# Side-chain replacements in a minibinder against a phage tail protein

A tryptophan on one of the target's helices marked the binding site, with a second tryptophan and an arginine close by. The target was a phage tail protein from Enterobacterales, possibly a single domain of it, and the binder was a helical protein of 81 residues. All structures were predicted, and every binding outcome was computed from them rather than measured.

Target sequence: MAKKDLRSLAIAPRAGFRHKTVVVPEWDGATVILREASSGAWLRWREVAVKGEANPDETVKASIEDQITNNILADVTLFVDVLLDESGLQAFSNEDIPLVAESYGPVHARLLKEALDLSKQDIETAEKK

Starting binder: SELERKAQRLYLRLAEFQDFALDILRRSKDADASDEALVREIVSRITERFGDEADDPDDFSIMVNRAISQVLLYRKERARQ

Predicted complex (target, then binder):
Amino acid sequence: MAKKDLRSLAIAPRAGFRHKTVVVPEWDGATVILREASSGAWLRWREVAVKGEANPDETVKASIEDQITNNILADVTLFVDVLLDESGLQAFSNEDIPLVAESYGPVHARLLKEALDLSKQDIETAEKK
Amino acid sequence: SELERKAQRLYLRLAEFQDFALDILRRSKDADASDEALVREIVSRITERFGDEADDPDDFSIMVNRAISQVLLYRKERARQ
């Protein structure tokens, strides 16, 4: 009987999170694991989203293109947190956010939505209180 | 944490605002309307529909601005095809 120590199980990236395995046809059929976003990822997302509203240099107005870029960066902070490889390890780190943002498109957004849907019922239930 | 739950709720409401704004673009009969005119209509319609529901004016601003950005990006992408 193969043994995994309790410590390794408890600190694995998907430990304590809902998760599901997904095959991505657009990525040559790659298998990934999607998990719920961590608390840290949600805080980073909001921090980036708020940054686009408070421009400290009032003589330079943010363009629509800058705003779109900032929106992508915010969503990528969630994406790198929820995307695990088929071994259950995070595929990207926070240091990879700029690189991922350059290629971020509809497939990435679909995967992020699927990951966030893992906790959607809990969020909606809390709102009804 | 409360800040985490606030961010999650904000993200879910972004989708509502974006869908609403895209519907405005889809139903627009003036294909030659300027981006400025479209933005004014989106802001007006979102405020009318969602303004009484806003708990935090800063979060409301984030949601409106993001909805506008997505609509204008969508419009630019359709124009290139």

In each round, a script made one or two replacements in the parent, the best design up to that point.

## 1. L10R

The predicted effect of L10R, in the binder's first helix, was negative. The leucine had rested against target W45, whereas the arginine variant could not be placed reliably on the target. A long, charged side chain probably suited this aromatic surface poorly. The starting design remained the parent.

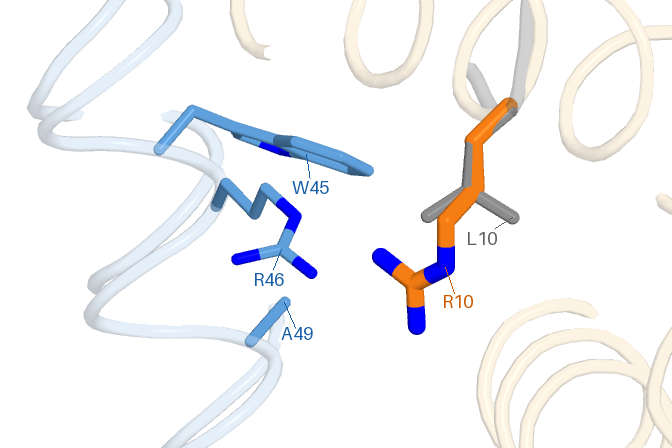
L10R near target W45, R46 and A49, with the old side chain in gray, the new one in orange and target residues in blue. Each close-up shows one of several predicted models, with close polar atoms joined by dashes; the text counts only contacts that most of the models share.

## 2. E4Q + L73F

E4Q in helix 1 and L73F in helix 3 together left predicted binding about the same. Glutamine preserved the glutamate's hydrogen bond to target S39 and its contacts with S39 and W42, so these did not require a charge. Phenylalanine met target I68, as leucine had. Neither replacement was kept.

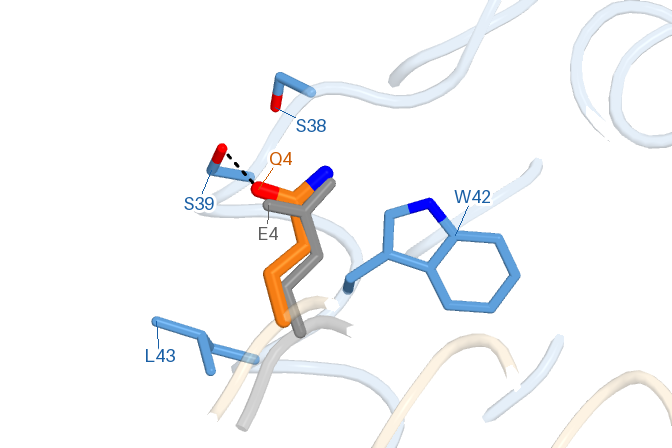
E4Q beside target S38, S39, W42 and L43.

## 3. L3E

L3E, near the start of helix 1, scored about level with the parent. Leucine had only grazed target L43, and glutamate found no stable partner, suggesting that there was little to lose here. The parent was retained.

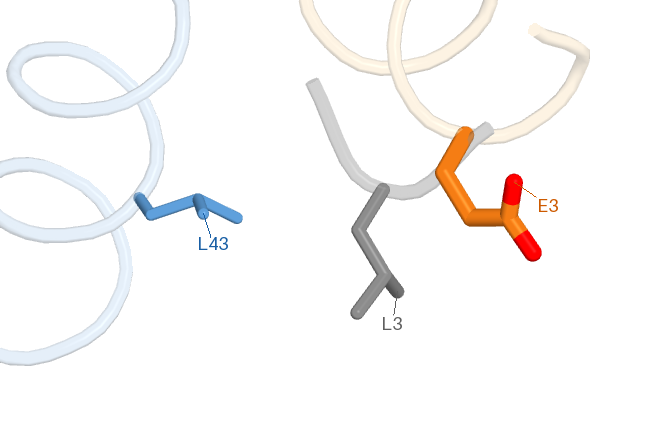
L3E and target L43.

## 4. L3V

With L3V, the modelled interaction was essentially unchanged. Valine made fuller contact with target L43 than leucine had, but this peripheral hydrophobic pairing brought no evident benefit and was not adopted.

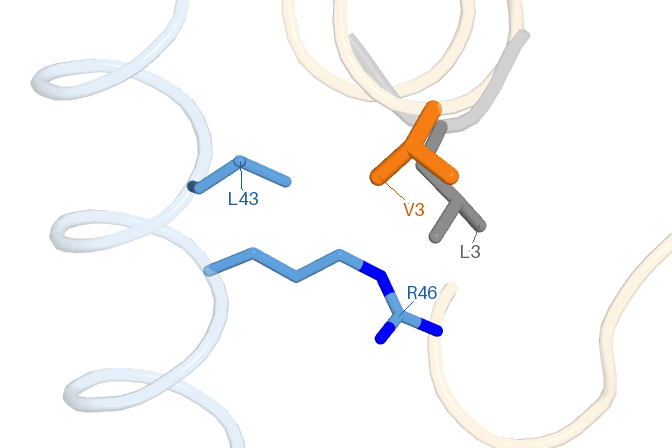
L3V with target L43 and R46.

## 5. Y11F

Y11F, in helix 1, had a neutral predicted effect. Both rings lay against target W42, W45, L78 and L116, which suggested that this hydrophobic patch had little need of the tyrosine hydroxyl. The parent kept its tyrosine.

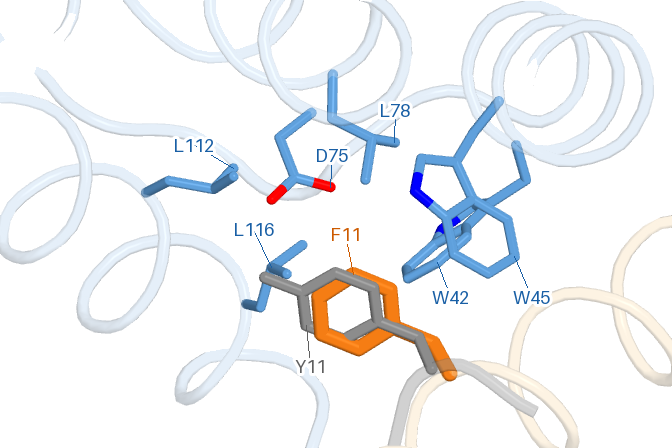
Y11F among target W42, W45, D75, L78, L112 and L116.

## 6. L10V

L10V was predicted to strengthen binding greatly. Valine touched target W45 just as leucine had, so the contacts alone did not explain the gain. A shorter nonpolar side chain may have let helix 1 settle more comfortably against the tryptophan. This variant became the parent.

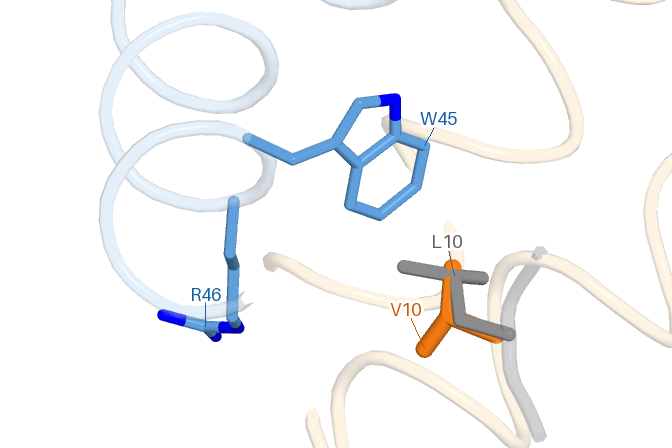
L10V next to target W45 and R46.

## 7. L12E + D59N

The combination of L12E in helix 1 and D59N in helix 3 scored far below the parent. Position 12 gave up a hydrophobic contact with target I123 and met K120 instead. At position 59, a salt bridge to target R46 was reduced to a hydrogen bond. Either loss could have outweighed the relief of a like-charge approach between binder K6 and R46. Both replacements were dropped.

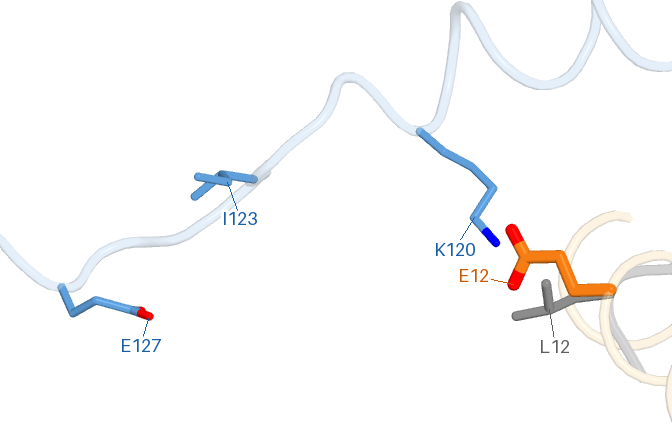
L12E with target K120, I123 and E127.

## 8. D59Q + S69M

D59Q + S69M, both in helix 3, was predicted to diminish binding sharply, and the variant had no dependable binding arrangement. Glutamine lacked the charge that had paired D59 with target R46. Methionine added bulk where serine had just brushed target Q67, I68 and N71. The two effects could not be separated, and the pair was discarded.

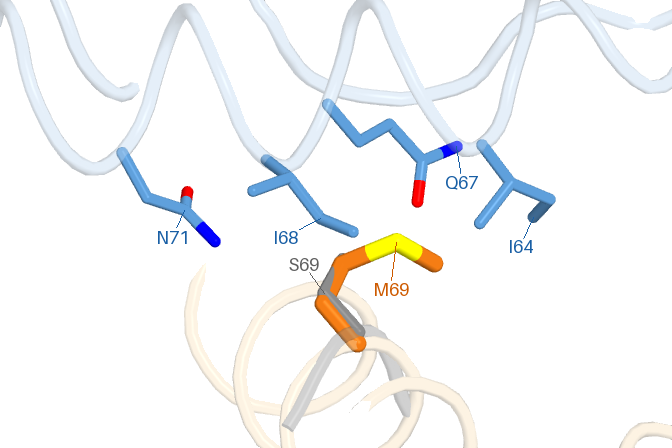
S69M, laid onto the earlier design's pose, near target I64, Q67, I68 and N71.

## 9. L73W

L73W, late in helix 3, made the modelled interaction weaker. In this parent, leucine made only glancing contact with target I68, while tryptophan covered both I68 and E65. The added contact did not account for the decline, and leucine was retained.

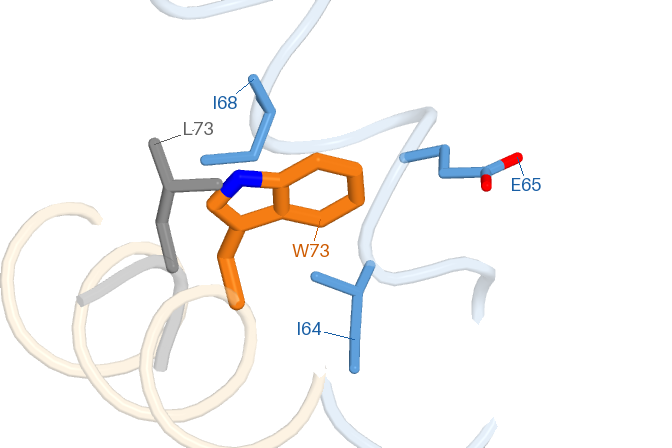
L73W beside target I64, E65 and I68.

## 10. K6D + V10F

The predicted effect of K6D + V10F, both in helix 1, was strongly negative. Aspartate removed the lysine's like-charge approach to target R46 but made no lasting contact itself. Phenylalanine reached R46 as well as W45.

Elsewhere, binder D56 lost its salt bridge to R46, and binder S61 and I62 lost contact with target E53 and A49, respectively. The larger ring may have displaced this part of the binder, although K6D could also have contributed. Neither was carried forward.

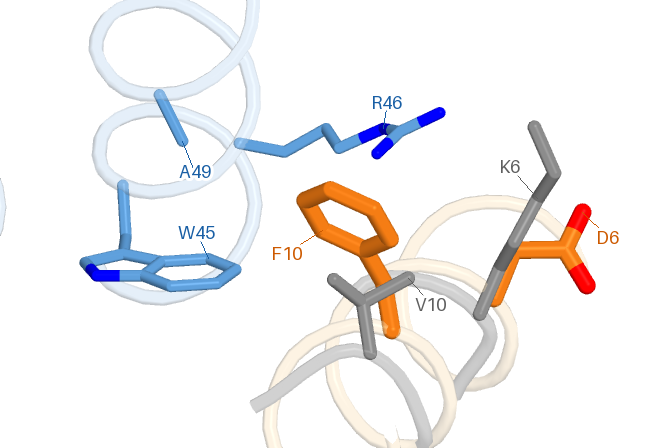
V10F and K6D near target W45, R46 and A49.

## 11. R66K

R66K, in helix 3, was predicted to weaken binding severely. Arginine had lain against target N71 and formed a salt bridge with D75, but the lysine variant's position on the target was uncertain. Positive charge alone was apparently insufficient, perhaps because lysine lacks the reach and multiple hydrogen-bonding directions of arginine's guanidinium group. R66 stayed.

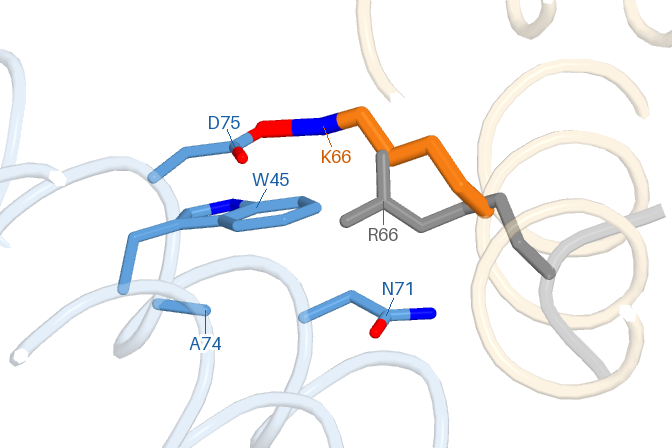
R66K with target W45, N71, A74 and D75.

## 12. V10F + R66M

V10F + R66M scored well below the parent, by a large margin, and yielded no trustworthy model of the complex. Methionine could not reproduce the arginine's salt bridge to target D75, and phenylalanine enlarged the side chain facing W45. Either could have been responsible, and both were rejected.

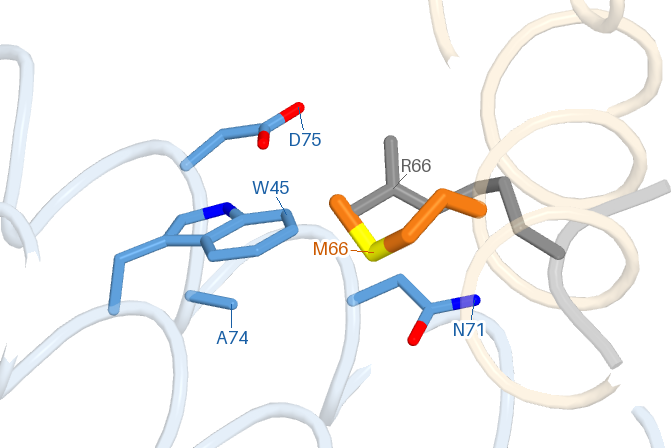
R66M with target W45, N71, A74 and D75.

## 13. L3F + D56N

With L3F + D56N, the modelled interaction became much weaker. Phenylalanine kept the leucine's contact with target L43 and extended to R46, which binder A7 no longer touched. In the loop before helix 3, asparagine lost the aspartate's salt bridge to R46 and gained no regular partner. Both the missing charge and crowding of R46 were plausible causes. The parent was unchanged.

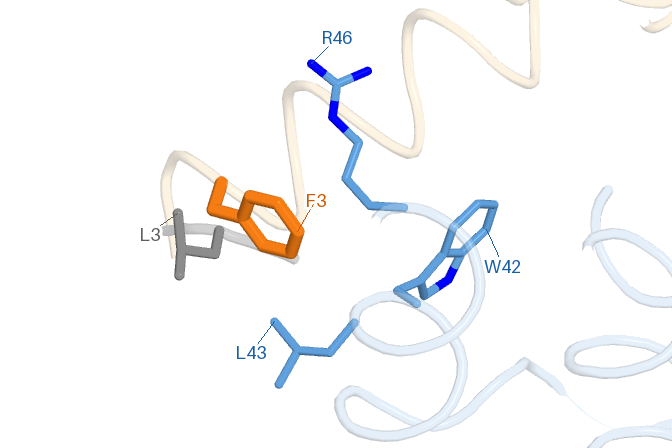
L3F near target W42, L43 and R46.

## 14. D56E + S69D

A large negative effect was predicted for D56E + S69D. Glutamate preserved the loop's charge but scarcely contacted target R46, so the salt bridge was lost, as was the close approach of binder K6 to R46. Aspartate at 69 went beyond the serine's light contacts, meeting target I64 and Q67 and hydrogen bonding to N71.

The longer acid may have been misaligned with R46, or the new charge poorly placed beside nonpolar I64. The pair was set aside.

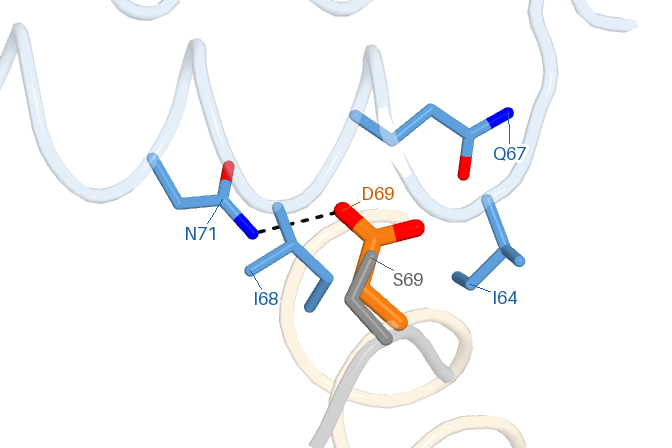
S69D among target I64, Q67, I68 and N71.

## 15. D59L

D59L alone was predicted to diminish binding greatly. Leucine still touched target R46 but could not form a salt bridge, and binder K6 and A7 no longer engaged that arginine. A new hydrogen bond from binder Y11 to target D75 and a salt bridge from binder K76 to target E65 did not compensate.

Together with the asparagine and glutamine variants, this result suggested that position 59 needed its negative charge. D59 was retained.

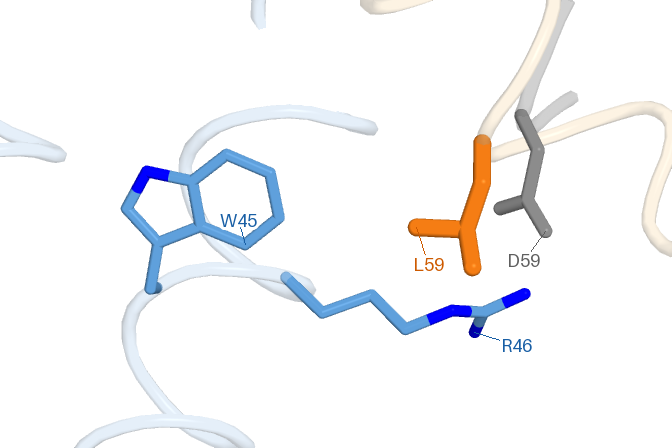
D59L beside target W45 and R46.

## 16. L73F

On its own, L73F scored below the parent. Phenylalanine sat more fully against target I68 than leucine had. Binder L12, I68 and K76 also gained contacts with target K120, P56 and E65, respectively, so the contacts left the decline unexplained.

The same replacement had been neutral alongside E4Q in an earlier parent, but in neither setting did the ring offer a gain. It was not kept.

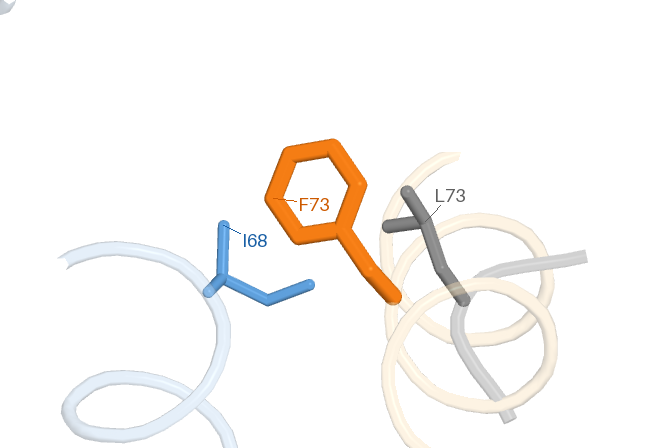
L73F and target I68.

## 17. A7I

A7I, in helix 1, was predicted to boost binding. Alanine had touched target W42 and R46 in this parent, and isoleucine added L43 and W45. The branched hydrocarbon probably filled space among these side chains that a methyl group had left open. Binder L12 also met target K120, and binder K76 formed a salt bridge with target E65. The variant became the parent.

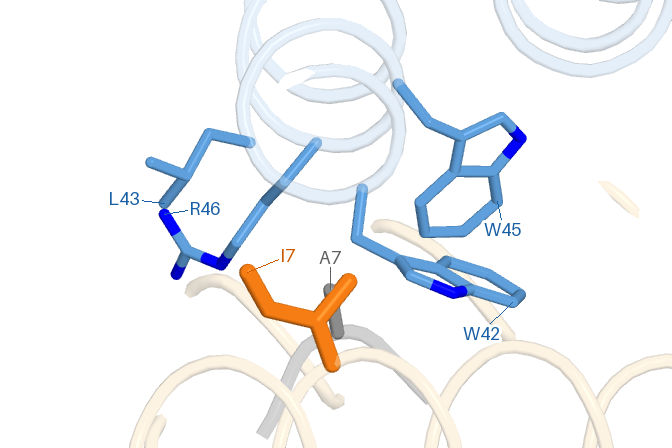
A7I among target W42, L43, W45 and R46.

## 18. Y11K + L73W

Y11K + L73W made the modelled interaction far weaker, and no convincing complex emerged. Lysine put a charge where tyrosine had contacted target W42, W45, L78 and L116, a likely mismatch with that nonpolar patch. However, tryptophan in place of the leucine facing target I68 had already been unfavorable, so the loss could not be assigned to Y11K alone. Both were discarded.

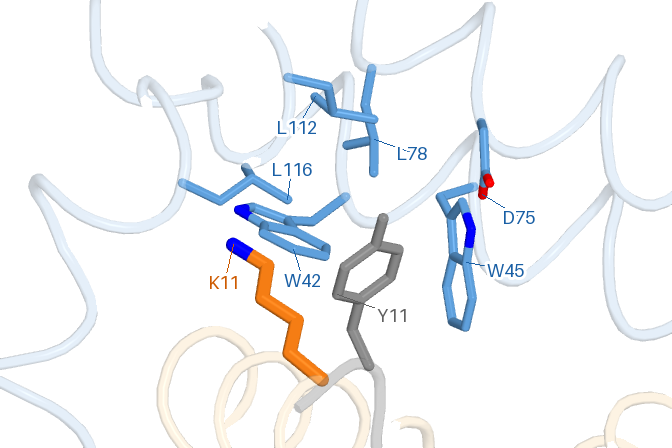
Y11K, laid onto the earlier design's pose, near target W42, W45, D75, L78, L112 and L116.

## 19. E4A + S61R

The predicted effect of E4A + S61R was positive. Alanine still touched target S39 but lost the glutamate's hydrogen bond to it and the contact with W42. In helix 3, serine had met only target E53. Arginine hydrogen bonded to the backbone of target V50, G52 and E53 and lay along V50, A54 and P56. Its length and several donor groups appeared well suited to this helix end and loop.

Binder Q8 gained a hydrogen bond to target S119, while binder R5 and V39 reached target I123 and D57, respectively. Two like-charge approaches disappeared, from binder K6 to target R46 and from binder D58 to target E53, though binder R66 lost a hydrogen bond to target N71. Neither replacement was tested alone, and both were kept.

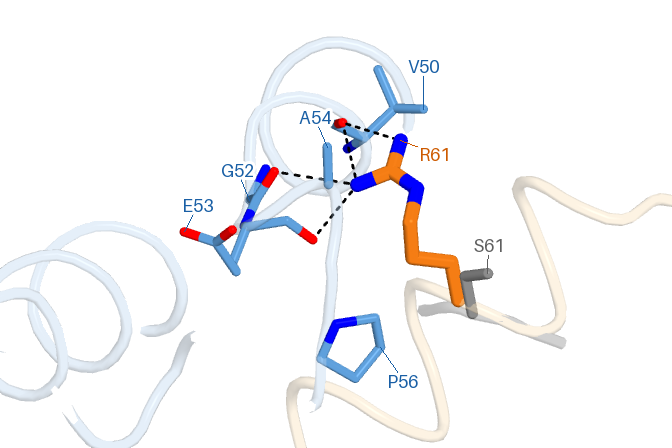
S61R with target V50, G52, E53, A54 and P56.

## What the predictions favored

The best design carried E4A + A7I + L10V + S61R. It scored far above the starting binder, and its interface was predicted with confidence.

Final binder: SELARKIQRVYLRLAEFQDFALDILRRSKDADASDEALVREIVSRITERFGDEADDPDDFRIMVNRAISQVLLYRKERARQ

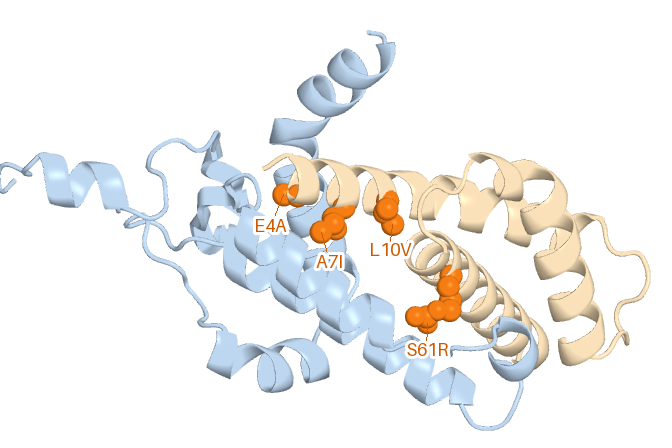
The final complex, with the target in pale blue, the binder in pale orange and side chains that differ from the start as orange spheres.

Around target W42 and W45, the predictions favored nonpolar side chains of matched size: isoleucine at binder position 7, compact valine at 10, and tyrosine or phenylalanine at 11. Beside this core, they favored keeping binder D59 paired with target R46 and binder R66 paired with target D75. Aspartate at binder position 56 also appeared useful for holding R46, as did arginine at 61 for engaging the target's loop backbone, although both were tested only in double replacements. Binder positions 3 and 4 tolerated some variation.

The predictions argued against a long, charged side chain at binder position 10, loss of the charge at 59, and even lysine at 66. Aromatic rings at 73 added bulk without benefit, and phenylalanine at 10 and lysine at 11 appeared only in poorly scoring pairs. Overall, the modelled target favored a close fit around its tryptophans and well-placed salt bridges over additional contact area.